# Substitutions in a minibinder against a bacterial PIN domain-containing protein

Target, a bacterial PIN domain-containing protein: MIAADTSAWVDYSKGVESSCSKHLEAAIFDGSLTMPAPVLFEILSAPGLTKEAEKSILELPRLEITTGFWDRAGRLRRAILKIGLKARSMDCLIAQNCIDHGIGLIASDRDFRHYLKFGLKIV

Starting binder: MSEEERRLLRFARRVHGAMAAILQIYFQRKAAEEDEDEDEDEEEEEAEELYREMRSIARSARRRLMKRFIERISA

Structure prediction before any mutation:
Amino acid sequence: MIAADTSAWVDYSKGVESSCSKHLEAAIFDGSLTMPAPVLFEILSAPGLTKEAEKSILELPRLEITTGFWDRAGRLRRAILKIGLKARSMDCLIAQNCIDHGIGLIASDRDFRHYLKFGLKIV
Amino acid sequence: MSEEERRLLRFARRVHGAMAAILQIYFQRKAAEEDEDEDEDEEEEEAEELYREMRSIARSARRRLMKRFIERISA
């Protein structure tokens, strides 16, 4: 299984020829694409979400939250902030969700590189 | 076409339906960051229009992928 950050989806939809687009296409081809639970939360929280959009999102496989996830994610964010790096809460939740499942993240946002030493695999 | 290939095509369709939703929300958030004066009724109509546009984009992406998929399984 492999997950994708929102930036990869934008690139793919526009036909941008990039590493992210190619990896996302391959994940669709082999049926390995899955949704991080924090991304699902963010999408479902949007006031303008249509009924059709919600149905589509709920039909995708997702990375379930595992025991201790919230503690680990909070400590992960603290560790990054203590060394003076940017760590948005949502990015941290996405990273920890992927780490917990041992799967890679397709992302073009360089801020995810901060998580490599904590076990995140960036594709 | 095999059962496995049909299963993967159904998955691809589902992914592209979800992609429309992801894109809709991404662009709605960017628009909200730029425009703070919003009429609730206009927001609802704009959201439905945006979703239709994102679905059209998603269908185009799906057509590109489907062409490549068919070429691969026919090789």

All structures and binding effects here are computed predictions, not measurements.

## Gln24→Arg/Ile25→Leu

In the starting binder, our reference, Gln24 hydrogen-bonds to the backbone of target Gly48, while Ile25 rests against target Ile43, Ala46 and Leu49. As a result of Gln24→Arg/Ile25→Leu, predicted affinity decreases. The mutant cannot be placed reliably on the target, so there are no new contacts to explain the loss.

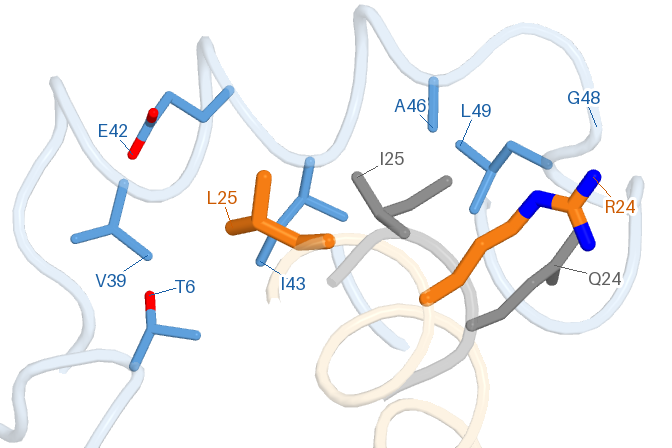
Gln24→Arg and Ile25→Leu near target Ile43, Ala46, Gly48 and Leu49, with old side chains gray, new ones orange and target residues blue. The close-ups each come from a single predicted structure, whose polar contacts are dashed; the text counts only contacts that most of the models share.

## Ile25→Leu/Ala61→Phe

The same Ile25 substitution is paired with one in the binder's second helix, where Ala61 touches target Tyr12. With Ile25→Leu/Ala61→Phe in place, modelled binding is weaker than for the reference. The binding mode is again uncertain. Leucine's different branching may fit poorly at position 25, though it is never tested alone.

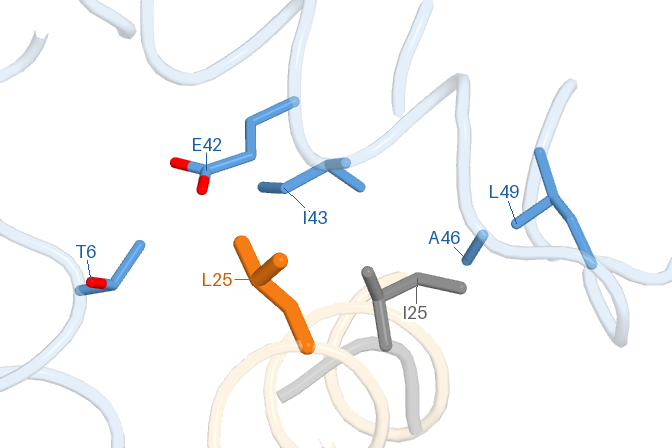
Ile25→Leu beside target Ile43, Ala46 and Leu49.

## Ile22→Leu/Ala61→Phe

Binder Ile22 lies against target Trp9, Ile43 and Ile57, and Ala61 against target Tyr12. Ile22→Leu/Ala61→Phe yields a binder expected to grip less firmly than the reference. No dependable placement emerges, leaving the cause open.

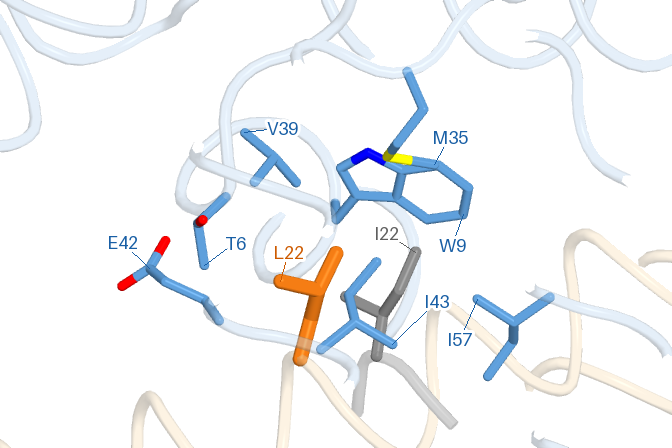
Ile22→Leu among target Trp9, Ile43 and Ile57.

## Phe11→Met/Arg14→Val

Binder Phe11 covers target Gly31, Leu33 and Pro61, and Arg14 leans on target Glu59. The Phe11→Met/Arg14→Val mutant is predicted to bind about as strongly as the reference.

The binder shifts, bringing Met11 to target Ile28 and Leu60, and Val14 to target Ser56 and Leu60. Contacts gained and lost seem to cancel, and the starting design remains the reference.

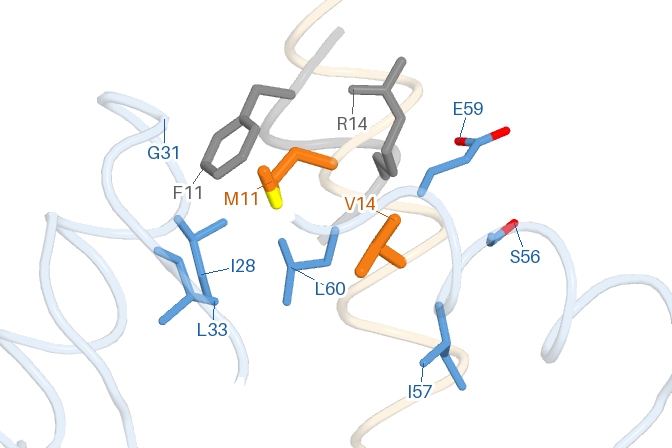
Phe11→Met and Arg14→Val near target Ile28, Leu33, Ser56, Glu59 and Leu60.

## Phe11→Arg/Ala12→Leu

Binder Phe11, lying over target Gly31, Leu33 and Pro61, now changes along with Ala12, which only grazes target Ile28. As a result of Phe11→Arg/Ala12→Leu, computed affinity increases greatly.

Arg11 hydrogen-bonds to the backbone of target Phe29 and touches Gly31, while Leu12 meets the Phe29 ring. The binder shifts, and its Arg14 forms a salt bridge with target Glu59. Arginine plausibly suits the free carbonyls at this helix end, and leucine offers the ring a nonpolar partner, but their contributions cannot be separated. This mutant becomes the reference.

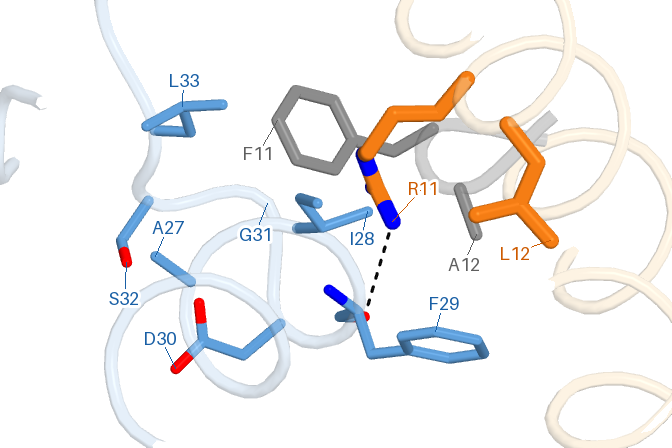
Phe11→Arg and Ala12→Leu beside target Ile28, Phe29 and Gly31.

## Val15→Trp/Ala18→Met/Ala21→Val

Binder Val15 touches target Trp9 and Ile28, Ala18 skims target Ile43, Ile57 and Leu60, and Ala21 meets target Ile43. With Val15→Trp/Ala18→Met/Ala21→Val in place, predicted binding is stronger than for the reference.

Trp15 keeps valine's partners and adds target Leu33, Thr34, Met35, Leu60 and Pro61. Met18 nestles among target Trp9, Ile43, Ile57 and Leu60, and Val21 also reaches target Leu49. Together, the larger side chains probably fill hydrophobic space that was left open. All three are carried into the new reference.

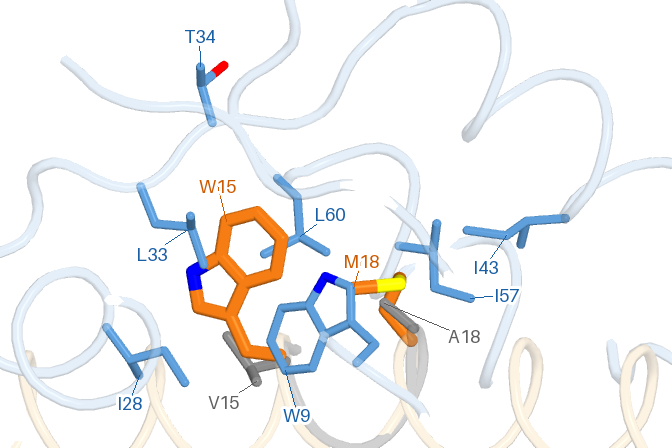
Val15→Trp and Ala18→Met among target Trp9, Ile28, Leu33, Ile43, Ile57 and Leu60.

## Arg14→Gly/Met18→Ala/Ile22→Leu

Binder Arg14 pairs with target Glu59, Met18 occupies the patch between target Trp9 and Leu60, and Ile22 contacts target Thr6, Trp9 and Ile43. Arg14→Gly/Met18→Ala/Ile22→Leu yields a binder modelled to grip far less firmly than the reference.

Gly14 and Ala18 hardly reach the target, while Leu22 trades target Thr6 for Val39. Losing both a salt bridge and nonpolar bulk is a likely cause, and glycine may also loosen the helix.

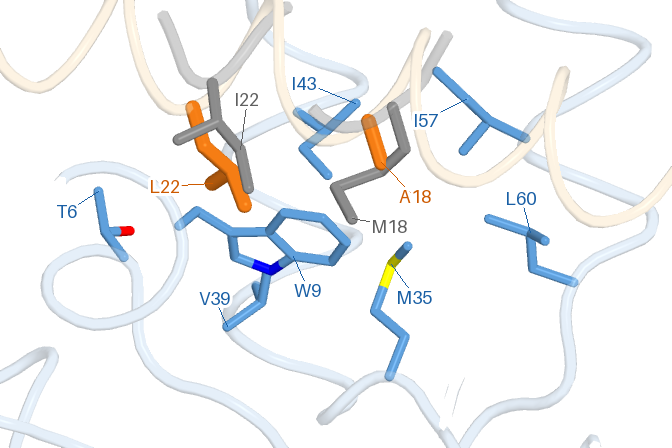
Met18→Ala and Ile22→Leu near target Thr6, Trp9, Val39, Ile43 and Leu60.

## Met19→Gly/Val21→Ala/Ile70→Ala

Binder Met19 spans target Trp9, Tyr12 and Ser13, Val21 touches target Ile43 and Leu49, and Ile70 has no lasting target partner. The Met19→Gly/Val21→Ala/Ile70→Ala mutant is predicted to bind more weakly than the reference.

Gly19 and Ala21 make only glancing contact, and Ala70 stays out of the interface. Thinner hydrophobic coverage probably explains the drop, though an effect on the binder's own fold is possible.

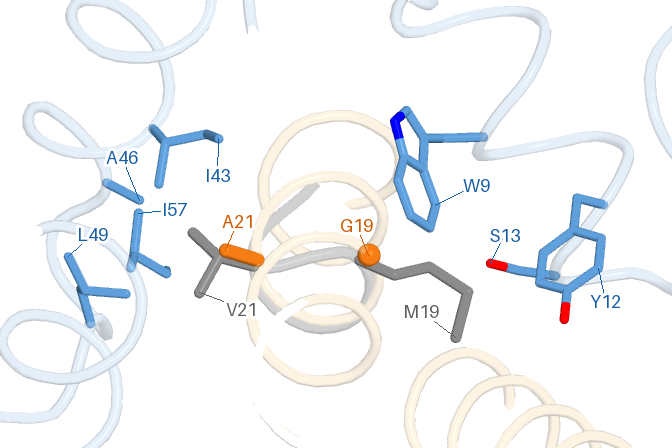
Met19→Gly and Val21→Ala facing target Trp9, Tyr12, Ser13, Ile43 and Leu49.

## Trp15→Val/Gln24→Asp

Binder Trp15 fills the pocket bounded by target Trp9, Ile28, Leu33 and Leu60, and Gln24 now hydrogen-bonds to the backbone of target Pro47. As a result of Trp15→Val/Gln24→Asp, expected affinity falls sharply.

Val15 retains only target Trp9 and Ile28, and binder Arg11 loses its bond to the Ile28 backbone. Asp24, shorter than glutamine and normally unable to donate a hydrogen bond, finds no stable partner. Either substitution could contribute.

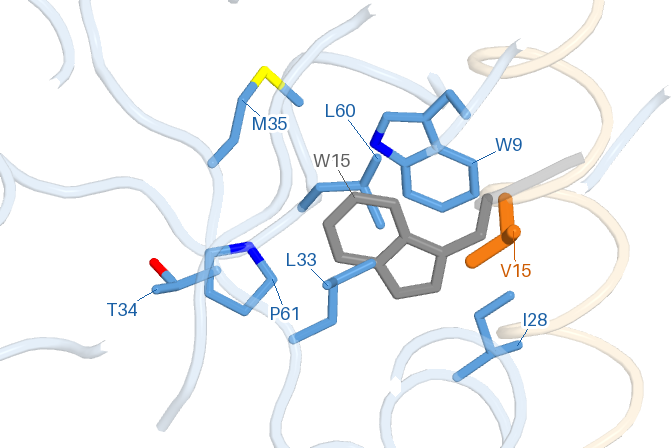
Trp15→Val among target Trp9, Ile28, Leu33, Met35, Leu60 and Pro61.

## Trp15→Val/Phe27→Tyr/Ala61→Phe

The pocket-filling Trp15 changes here with binder Phe27, which has no regular target contact, and Ala61, now against target Ser13. With Trp15→Val/Phe27→Tyr/Ala61→Phe in place, computed binding is much weaker than for the reference.

Tyr27 brushes target Lys14, and Phe61 finds room against target Tyr12 and Ser13. Val15 again leaves most of the pocket vacant, which these additions apparently cannot offset.

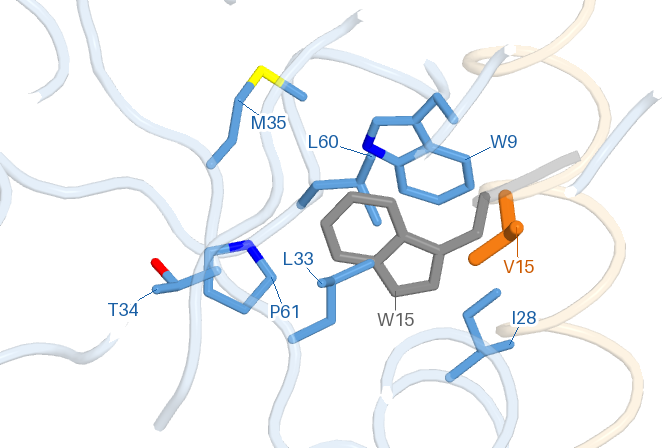
Trp15→Val beside target Trp9, Ile28, Leu33, Thr34 and Leu60.

## Met18→Gln/Arg29→Pro/Phe69→Met

Binder Met18 sits among target Trp9, Ile43, Ile57 and Leu60, Arg29 forms a salt bridge with target Glu42, and Phe69 grazes target Phe29. Met18→Gln/Arg29→Pro/Phe69→Met yields a binder predicted to grip far less firmly than the reference.

Gln18 hydrogen-bonds to target Trp9 but loses target Ile57, Pro29 gives up the salt bridge, and Met69 settles against target Phe29. A polar amide in oily surroundings and a helix-disrupting proline could each outweigh the new contacts.

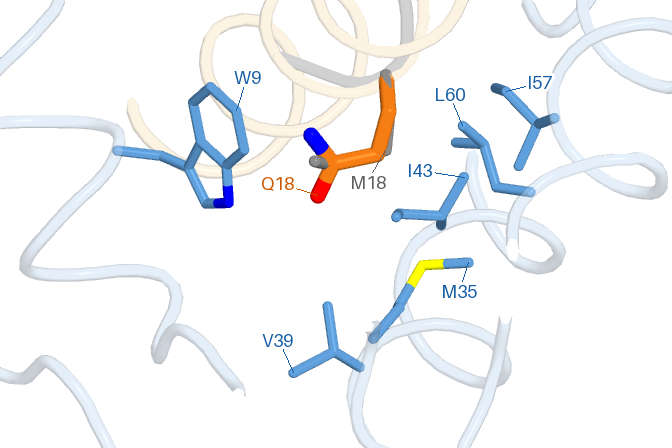
Met18→Gln among target Trp9, Ile43, Ile57 and Leu60.

## Met19→Tyr/Ile57→Ser/Arg64→Asn

Binder Met19 covers target Trp9, Tyr12 and Ser13. The binder's own Ile57 touches target Ser13 and Lys14, and its Arg64 hydrogen-bonds to the backbone of target Tyr12 and Ser13. The Met19→Tyr/Ile57→Ser/Arg64→Asn mutant is expected to bind far more weakly than the reference.

Its position on the target is unresolved. All three substitutions face one short stretch of the target, but no contacts are available to show which matters.

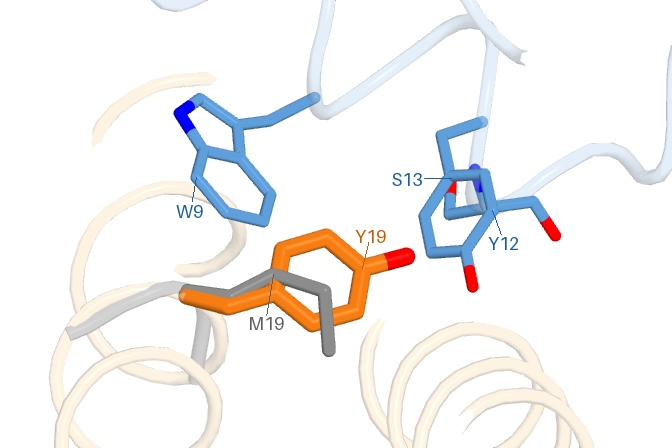
Met19→Tyr beside target Trp9, Tyr12 and Ser13.

## Arg14→Gly/Met19→Gly

Binder Arg14 contacts target Glu59 and Leu60, while Met19 lies across target Trp9, Tyr12 and Ser13. As a result of Arg14→Gly/Met19→Gly, modelled affinity drops steeply.

Both glycines make only faint contact, and the salt bridge disappears. The earlier Gly19 mutant loses less, which points toward position 14. Since valine there is tolerated in the Met11 mutant, lost packing or helix stability may matter as much as charge.

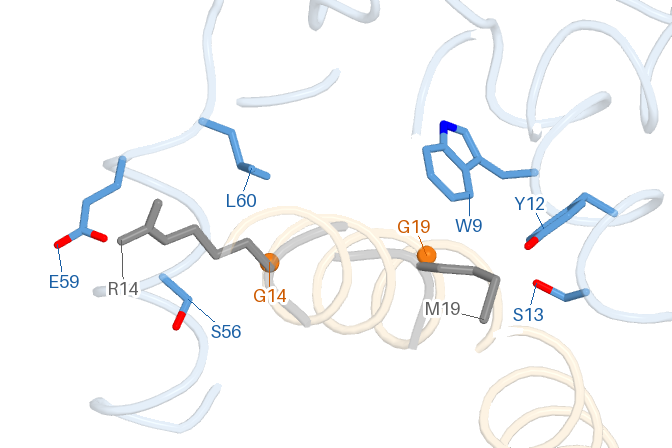
Arg14→Gly and Met19→Gly near target Trp9, Tyr12, Ser13, Glu59 and Leu60.

## Met18→Ala/Gln24→Asp

Binder Met18 fills the hydrophobic patch beside target Trp9, and Gln24 bonds to the backbone of target Pro47. With Met18→Ala/Gln24→Asp in place, predicted binding is weaker than for the reference.

Ala18 only skims the patch, and Asp24 again lacks a partner. Pairing Asp24 with Val15 costs more, suggesting that bulk matters more at position 15 than at 18.

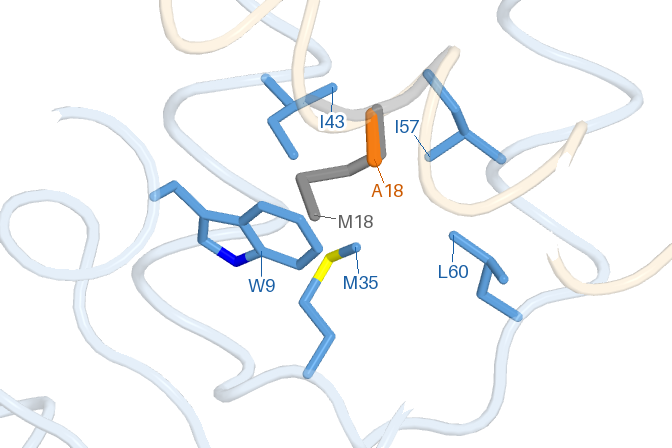
Met18→Ala among target Trp9, Met35, Ile43, Ile57 and Leu60.

## Ile57→Leu/Leu65→Arg

Binder Ile57 rests on target Ser13 and Lys14, and Leu65 on target Tyr12. Ile57→Leu/Leu65→Arg yields a binder computed to grip far less firmly than the reference.

Arg65 gains hydrogen bonds to the backbone of target Tyr12 and Val16, plus a salt bridge with target Glu25. However, Leu57 scarcely meets target Ser13, and binder Leu12 leaves target Phe29. The new polar bonds may not repay the lost packing and the cost of stripping water from arginine, but the contacts do not fully explain so large a drop.

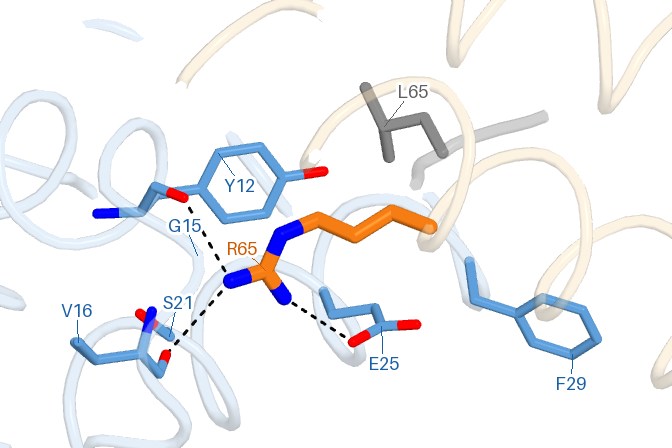
Leu65→Arg near target Tyr12, Val16 and Glu25.

## Trp15→Val/Ile57→Thr

Binder Trp15 occupies its broad pocket, and binder Ile57 touches target Ser13 and Lys14. The Trp15→Val/Ile57→Thr mutant is predicted to bind far more weakly than the reference.

Thr57 keeps both partners, whereas Val15 again holds only target Trp9 and Ile28. Every return to valine comes with a large predicted loss, so the vacated pocket is the likeliest cause, although this substitution never occurs alone.

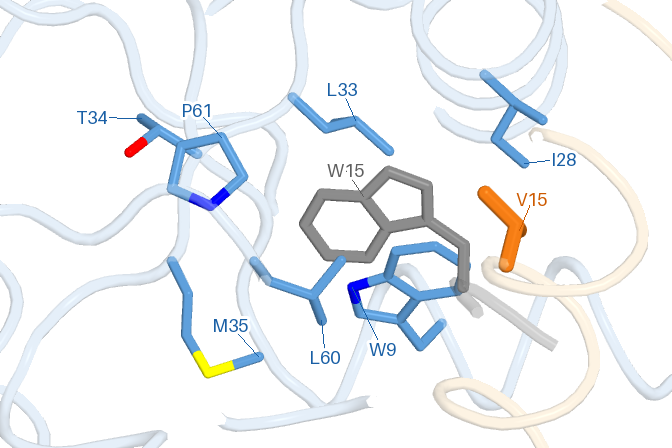
Trp15→Val facing target Trp9, Ile28, Leu33, Met35 and Pro61.

## The resulting design

The best design carries Phe11→Arg/Ala12→Leu/Val15→Trp/Ala18→Met/Ala21→Val. It is predicted to bind far more strongly than the starting binder, with a confidently modelled interface.

Its sequence: MSEEERRLLRRLRRWHGMMAVILQIYFQRKAAEEDEDEDEDEEEEEAEELYREMRSIARSARRRLMKRFIERISA

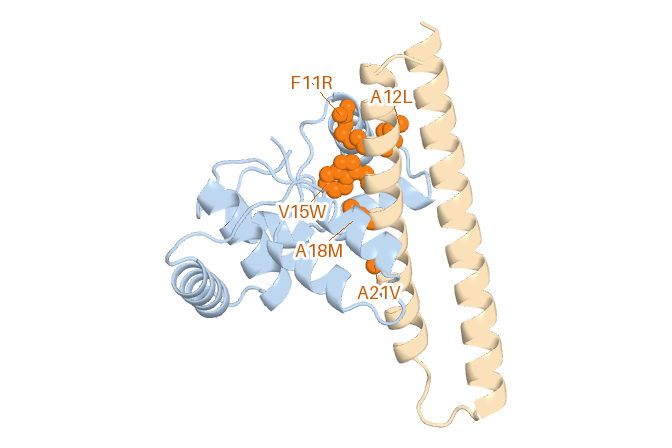
The whole complex, with the target pale blue, the binder pale orange and side chains that differ from the start as orange spheres.

## What this target wants from a binder

The predictions favor a first helix that fills the hydrophobic surface around target Trp9. Binder position 15 has the best support, preferring tryptophan for the pocket lined by target Ile28, Leu33, Met35 and Leu60. Methionines at 18 and 19, valine at 21 and isoleucines at 22 and 25 extend that nonpolar face, and Leu12 covers target Phe29.

At the edges, the models favor long polar side chains: binder Arg11 and Gln24 for the target's backbone, and Arg14 and Arg29 for target Glu59 and Glu42. In the second helix, they favor keeping Ile57, Arg64 and Leu65 against target Tyr12 to Lys14.

They disfavor mutants that shrink positions 15, 18, 19 or 21, put glycine or proline in the first helix, swap interface isoleucines for leucine, shorten Gln24 to aspartate, or make positions 18 or 65 polar. Because substitutions always come in groups, each single-position preference remains an inference.